Nanobody substitutions at the surface of a bacterial metallopeptidase family protein

The starting design is a 118-residue nanobody that sits against a largely helical face of its target, a bacterial metallopeptidase family protein. All structures and binding effects described here are computed estimates, and confirming them would take experiments.

Target sequence: MRTPFEKVLRQAIDDLPGMFREALRNVAIVVENRPPDWLLEELGIPPGETLYGFYHGIPLPERSVLDSGNLPDKISVYRGPLEGDFRDPGELARQIRTTLLHEIGHYFGMDEEDLSRLGYE

Starting design: EVQLVESGGGLVQPGRSLTLSCAASGFTISKNLKGWYRQAPGKQRELVAAIYSKYSAYADSVKGRFTISRDNAKNSIYLQMNSLRPEDTALYYCAAGLRHRSDRGKYWGQGTQVTVSS

Here is the predicted structure of the unmutated complex.
């Protein structure tokens, strides 16, 4: 049985542009309750602010085989902050979509300007 | 060592076509997002076209005129530029998007100049 959040997450994924949906075949989506404190500290996120998602990526190996044991890429989606800030399911879906676009952009090496130039929000 | 080498730039008249090429070495392009960026004098570099898997995307300013493509056997990407305009004058860069958890951006080539002038 899917939770209400997981239904909204699925809707957001289905609404992604095809290029971004295709990227998710190589990236695991993991729903977590909240960002860990060590991550907020490392990113310099002030107290009282939060994070809706985070791309955890390992670069493709250069010519070294010593890094061959790395875990697959994943995107964490933080349910607590998202549900806390967006009570309406339609708005929640839109915000999850925006979060995923941003984090998949990091997977692609795109910044905010790149996304804007391609017409993605 | 990762390298991207652009070629195919030149001076052309408005309305003409050019094909840019980008050869990659030191990594396999089939698994990464690839793109073409351009930088006109006095302006910031901007993404023009991107390709990932079977999908491509274009900036509004070039839609319908430019086509990005990939040849995995040659480890290369291409940009077909049709109906060129003076506004397309720029240094064109090939880029491959690699994402490191910490701070890695993209690998860049040195660029190839496209000049569209009468």
């Amino acid at each position: 049985m899917r939770t209400p959040f997981e239904k909204v997450l699925r809707q957001a994924i289905d609404d992604l542009p095809g290029m971004f949906r295709e990227a998710l075949r190589n990236v695991a989506i993991v729903v977590e309750n909240r960002p860990p404190d060590w991550l907020l500290e490392e990113l310099g996120i002030p107290p009282g602010e939060t994070l809706y998602g985070f791309y955890h990526g390992i670069p493709l190996p250069e010519r070294s085989v010593l890094d061959s044991g790395n875990l697959p890429d994943k995107i964490s989606v933080y349910r607590g902050p998202l549900e806390g800030d967006f009570r309406d399911p339609g708005e929640l879906a839109r915000q999850i979509r925006t979060t995923l676009l941003h984090e998949i952009g990091h997977y692609f090496g795109m910044d905010e300007e790149d996304l804007s130039r391609l017409g993605y929000e | 060592e990762v390298q991207l080498v652009e070629s195919g730039g030149g001076l052309v008249q408005p309305g003409r076509s050019l094909t840019l090429s980008c050869a990659a070495s030191g990594f396999t392009i089939s698994k990464n997002l690839k793109g073409w960026y351009r930088q006109a004098p006095g302006k910031q570099r901007e993404l023009v076209a991107a390709i990932y898997s079977k999908y491509s995307a274009y900036a509004d300013s070039v839609k319908g005129r430019f086509t990005i493509s990939r040849d995995n056997a040659k480890n290369s990407i291409y940009l077909q530029m049709n109906s060129l305009r003076p506004e397309d004058t720029a240094l064109y860069y090939c880029a491959a998007g690699l994402r490191h958890r910490s701070d890695r951006g993209k690998y860049w080539g040195q660029g190839t100049q496209v000049t569209v002038s009468s």

Residues are numbered sequentially along each chain, not by an antibody scheme. The binder's CDR2 loop lies along target G18, M19, E22 and A23, CDR1 meets target F108 and M110, and CDR3 reaches target Y55 and Y107. The framework takes part too: binder Y37 hydrogen-bonds to target D114, binder E46 forms a salt bridge with target R117, and binder L47 rests on target D114 and L118. Each candidate is made from, and compared with, the best design so far, called the working design.

The first candidate changes A to E at position 57 in CDR2 and G to T at position 97 in CDR3. The alanine rests on target L118 and Y120, and the glycine grazes target F108. Introducing these substitutions raises the binder's predicted affinity. E57 keeps the alanine's partners, reaches target M19 and hydrogen-bonds to target Y120, while T97 lies against target F108 and bonds to its backbone. The pose shifts, bringing binder A59 and D60 to target R117 and binder R104 into a salt bridge with target D73. Both larger side chains probably put spare room to use, and both enter the working design.

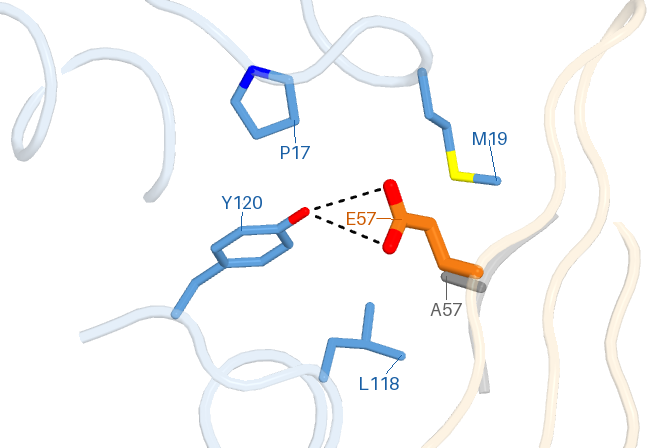
A to E at position 57 beside target M19, L118 and Y120, with the old side chain gray, the new one orange and target residues blue. Only one of the repeated predictions is pictured each time, with dashes for its possible hydrogen bonds; some don't hold up in repeat predictions, and the text doesn't count them.

Next come R to I at position 99 and K to T at position 106, both in CDR3. The arginine pairs with target D73, lies against target Y107, and hydrogen-bonds to target Y55 and the backbone of target H106 and Y107. The lysine pairs with target D114 and bonds to the backbone of target G109. Predicted binding strength seems far lower than for the working design. No reliable bound structure emerges, plausibly because the shorter, uncharged side chains cannot sustain this polar network.

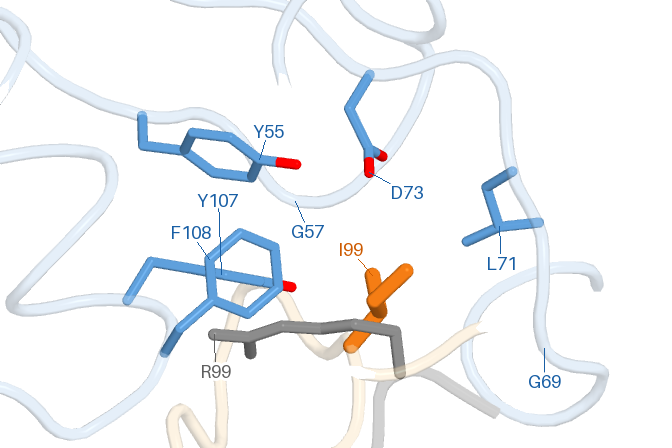
R to I at position 99, with target Y55, D73 and Y107.

Another candidate changes R to P at both positions 99 and 101. Binder R99 holds the network just described, whereas R101, also in CDR3, only brushes target L60. If these prolines are introduced, binding is predicted to weaken greatly. The binder's placement becomes uncertain. Proline cannot donate arginine's hydrogen bonds, and two rigid rings may also distort the loop.

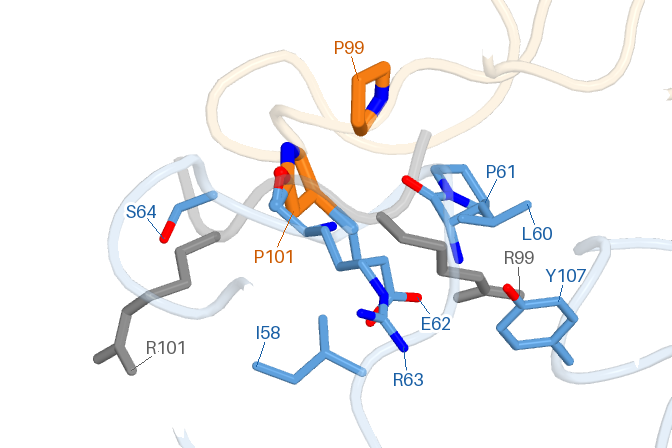
R to P at positions 99 and 101, near target I58, L60 and Y107.

The fourth candidate combines L to E at position 33 in CDR1 with S to A at position 56 in CDR2. The leucine sits on target F108 and M110, and the serine lightly touches target M19. Given these substitutions, the candidate is expected to fall far short of the working design in binding. It has no dependable pose, and the cost of burying a carboxylate against nonpolar side chains is a likely cause.

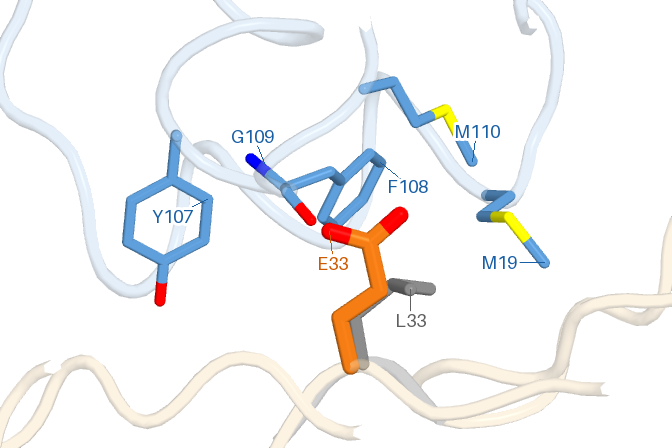
L to E at position 33, overlaid on the working design's pose beside target F108 and M110.

L to V at position 33 is then paired with Y to R at position 52 in CDR2. The leucine covers target F108 and M110, while the tyrosine nestles among target M19, E22, A23 and F108 and hydrogen-bonds to target N26. Following these substitutions, predicted binding is sharply reduced. No clear binding geometry is found. Valine may be too short for its patch, and arginine is probably a poor substitute for a ring in mostly nonpolar surroundings.

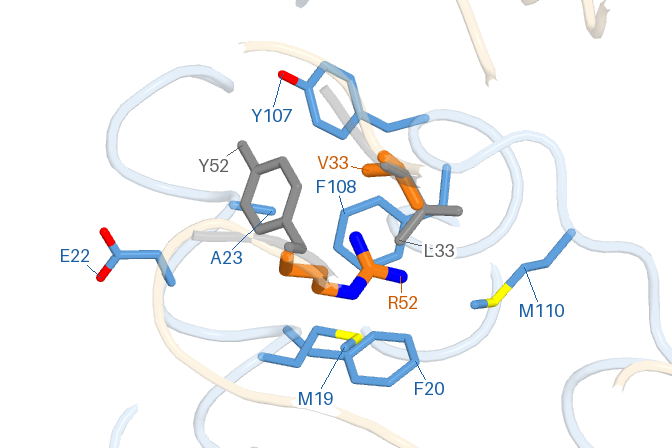
Y to R at position 52 and L to V at position 33, overlaid on the working design's pose near target M19, E22, F108 and M110.

The sixth candidate changes Y to W at position 52 and Y to A at position 55. Binder Y52 supplies the bond to target N26, and binder Y55, also in CDR2, lies over target G18, M19 and E22. In the prediction, engagement with the target likely fades a great deal. The complex cannot be modelled reliably. Tryptophan lacks the tyrosine hydroxyl and alanine lacks the whole ring, so either could loosen the hold on this helix.

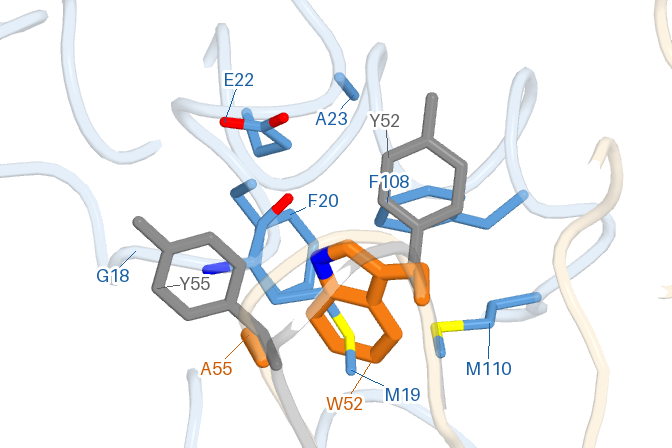
Y to W at position 52 and Y to A at position 55, overlaid on the working design's pose by target G18, M19, E22 and F108.

Now L to W at position 33 accompanies R to Y at position 101. The leucine contacts target F108 and M110, and the arginine just reaches target L60. Introducing the two aromatic residues raises predicted affinity. W33 keeps the leucine's partners and Y101 skims target L60 and S68, although binder D60 loses its backbone hydrogen bond to target R117. The broad indole may cover the nonpolar patch more fully, but its share cannot be separated from the tyrosine's. Both substitutions are carried forward.

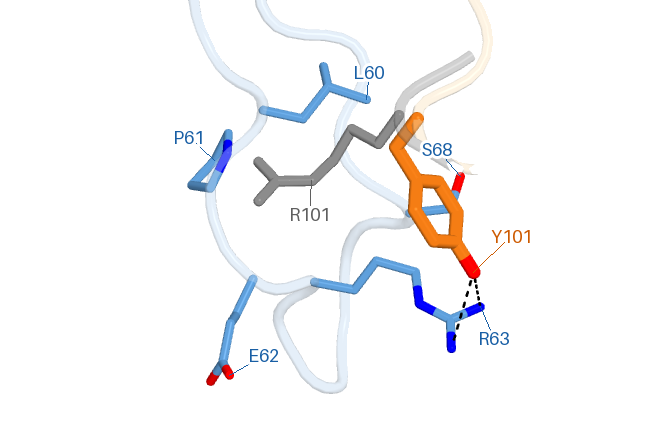
R to Y at position 101, beside target L60 and S68.

The eighth candidate changes S to N at position 53 in CDR2 and T to K at position 97. The serine hydrogen-bonds to target E22, and the threonine to the backbone of target F108. Computed binding strength seems much lower than for the working design. There is no trustworthy pose to inspect, but a long, charged lysine may not fit where threonine meets the target's phenylalanine.

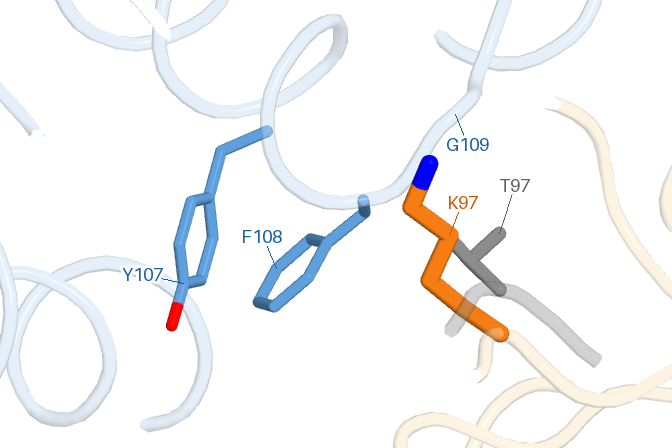
T to K at position 97, with target Y107, F108 and G109.

W to F at position 33 comes next, with Y to P at position 101. The tryptophan rests on target F108 and M110, and the tyrosine grazes target L60 and S68. Given this pair, binding is expected to fall well short of the working design's. Yet F33 keeps the same partners, P101 settles against target L60, and binder Y52 gains contact with target Y107. These contacts do not explain the loss; a smaller ring or a constrained loop might.

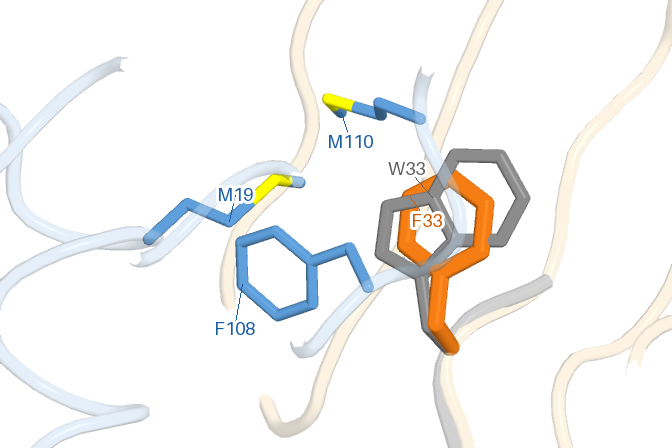
W to F at position 33, against target M19, F108 and M110.

The tenth candidate changes S to D at position 53 and H to T at position 100 in CDR3. The serine bonds to target E22, and the histidine makes marginal contact with target L60. With these substitutions, the candidate is expected to surpass the working design in binding. D53 still touches target E22 but trades the hydrogen bond for a close approach of like charges, and T100 has no steady partner, so neither explains the gain directly. Binder R104 acquires a hydrogen bond to target Y55, suggesting that CDR3 settles more favorably. Both substitutions join the working design.

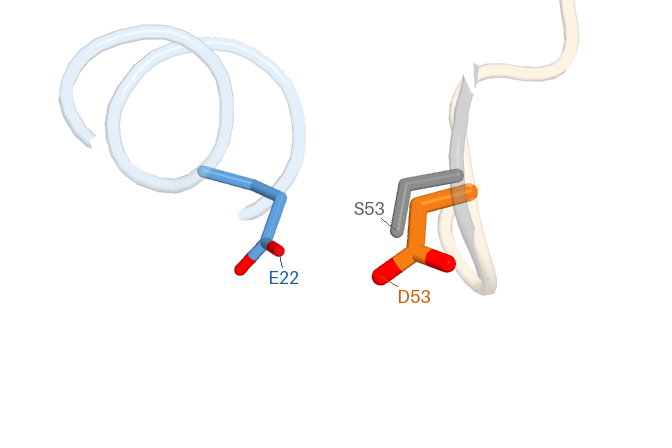
S to D at position 53, next to target E22.

Y to S at position 55 is then combined with R to P at position 99. The tyrosine covers target G18, M19 and E22, and the arginine bonds to target Y55 and the backbone of target H106 and Y107. Following these substitutions, modelled binding is greatly reduced. No convincing pose is found, perhaps because two separate parts of the interface lose a large side chain at once.

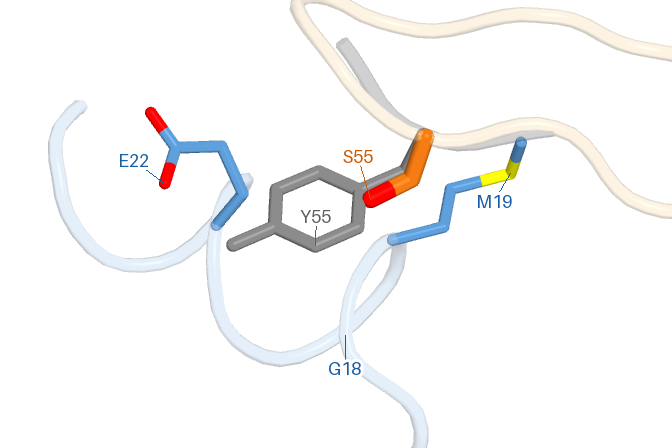
Y to S at position 55, overlaid on the working design's pose at target G18, M19 and E22.

The twelfth candidate changes W to R at position 33 and I to R at position 51 in CDR2. The tryptophan lies on target F108 and M110, and the isoleucine brushes target M19. The candidate's computed engagement with the target likely fades steeply. Its placement is unresolved. As with glutamate earlier, a charge at position 33 probably suits the nonpolar patch poorly, though R51 may also disturb CDR2.

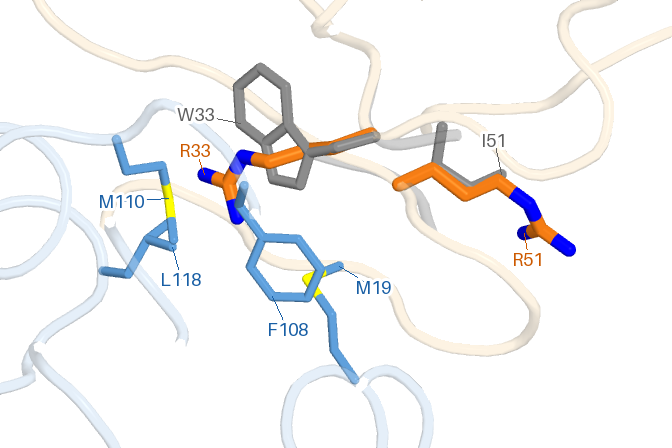
W to R at position 33 and I to R at position 51, overlaid on the working design's pose near target M19, F108 and M110.

Another candidate makes the substitutions Y to T at position 55 and Y to V at position 101. The first tyrosine spans target G18, M19 and E22, and the second now rests on target G69. Introducing these smaller residues lowers predicted affinity by a wide margin. V101 still meets target G69, but T55 reaches only target G18 and M19. Binder E57 no longer lies against target Y120, while binder A50 gains contact with target M19. Thinner packing around CDR2 is one plausible cause.

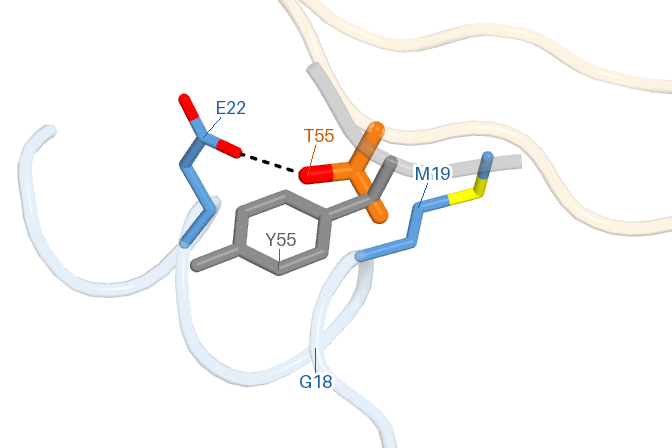
Y to T at position 55, beside target G18, M19 and E22.

Y to N at position 55 is next paired with T to V at position 97. The tyrosine lies over target G18, M19 and E22, and the threonine both touches target F108 and bonds to its backbone. Predicted binding strength seems far below the working design's. No bound arrangement is well supported. Valine resembles threonine in shape but has no hydroxyl, and asparagine offers little of tyrosine's surface, so either loss could matter.

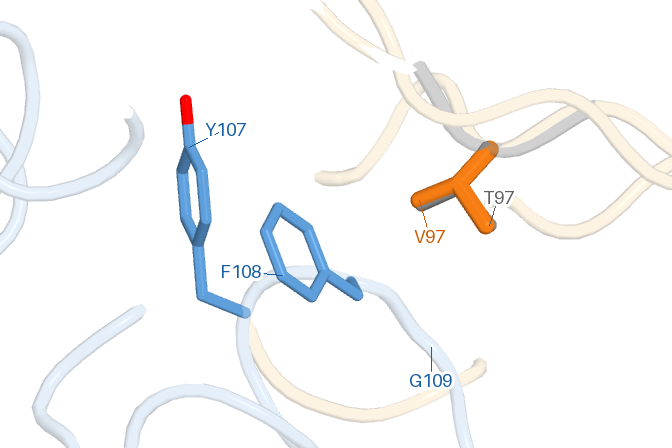
T to V at position 97, overlaid on the working design's pose by target Y107, F108 and G109.

The fifteenth candidate changes I to W at position 51 and Y to F at position 101. The isoleucine just reaches target M19, and the tyrosine sits against target G69. If both are introduced, binding is predicted to weaken markedly. W51 still only brushes target M19, and F101 leaves target G69 for faint contact with target N70, although binder D60 regains its backbone bond to target R117. The lost packing, or bulk that adds no contact, may be responsible.

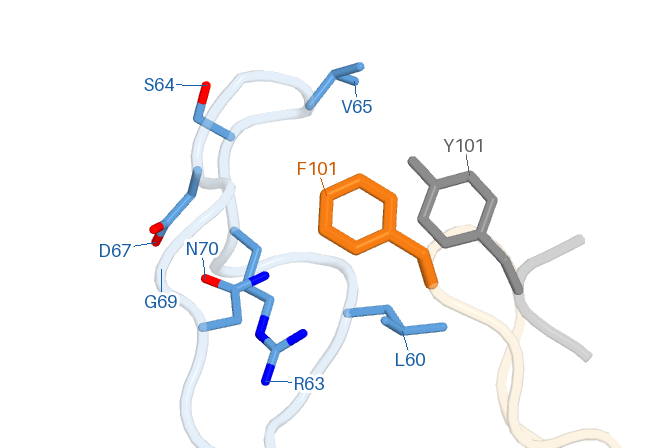
Y to F at position 101, near target L60, G69 and N70.

A further candidate combines Y to N at position 55 with S to T at position 56. The tyrosine contacts target G18, M19 and E22, while the serine grazes target M19. Given these substitutions, the candidate is expected to bind far less well than the working design. It yields no reliable structure, and losing the ring that covers the target helix is again a likely reason.

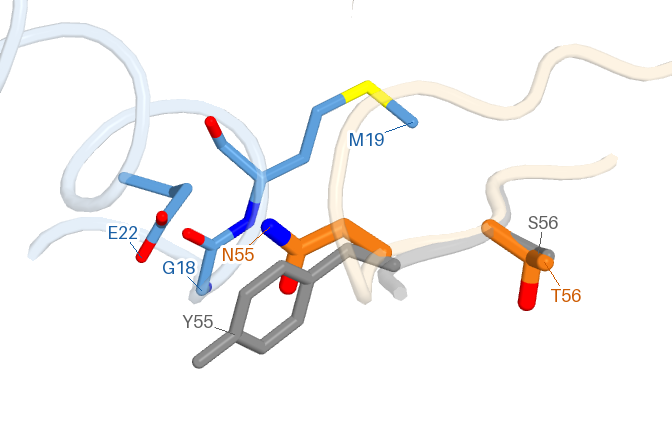
Y to N at position 55 and S to T at position 56, overlaid on the working design's pose at target G18, M19 and E22.

The best design overall is the tenth candidate, which is predicted to bind far better than the starting design and has a confidently modelled interface. Its new residues are W33, D53, E57, T97, T100 and Y101.

Final design: EVQLVESGGGLVQPGRSLTLSCAASGFTISKNWKGWYRQAPGKQRELVAAIYDKYSEYADSVKGRFTISRDNAKNSIYLQMNSLRPEDTALYYCAATLRTYSDRGKYWGQGTQVTVSS

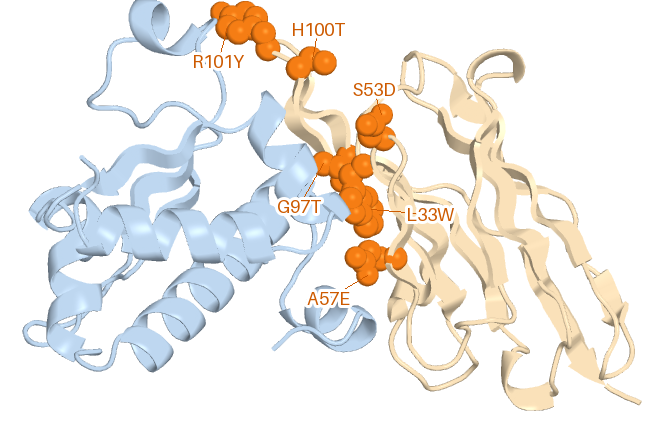
The final complex, with the target pale blue, the binder pale orange and side chains that differ from the start shown as orange spheres.

Because substitutions come in pairs throughout, the preferences of single positions remain inferences. The predictions favor broad side chains over this target's nonpolar surfaces: tryptophan at binder position 33 on target F108 and M110, and tyrosines at binder positions 52 and 55 along the helix bearing target M19. Tyrosine is also favored at binder position 101, beside target G69. Binder D53 and T100 are favored as a pair, with no clear direct role.

Around this core, the predictions favor polar groups that reach specific partners: binder E57 to target Y120, binder T97 and R99 to the target backbone from H106 to F108, and binder R104 and K106 to the target's acidic D73 and D114. Framework residues Y37, E46 and L47 keep their contacts but go untested. The predictions argue against charged or smaller side chains at binder position 33, replacing the binder's tyrosines at 52, 55 or 101, adding bulk at 51, placing proline at 99 or 101, and giving up the hydrogen bonds made at 97, 99 and 106.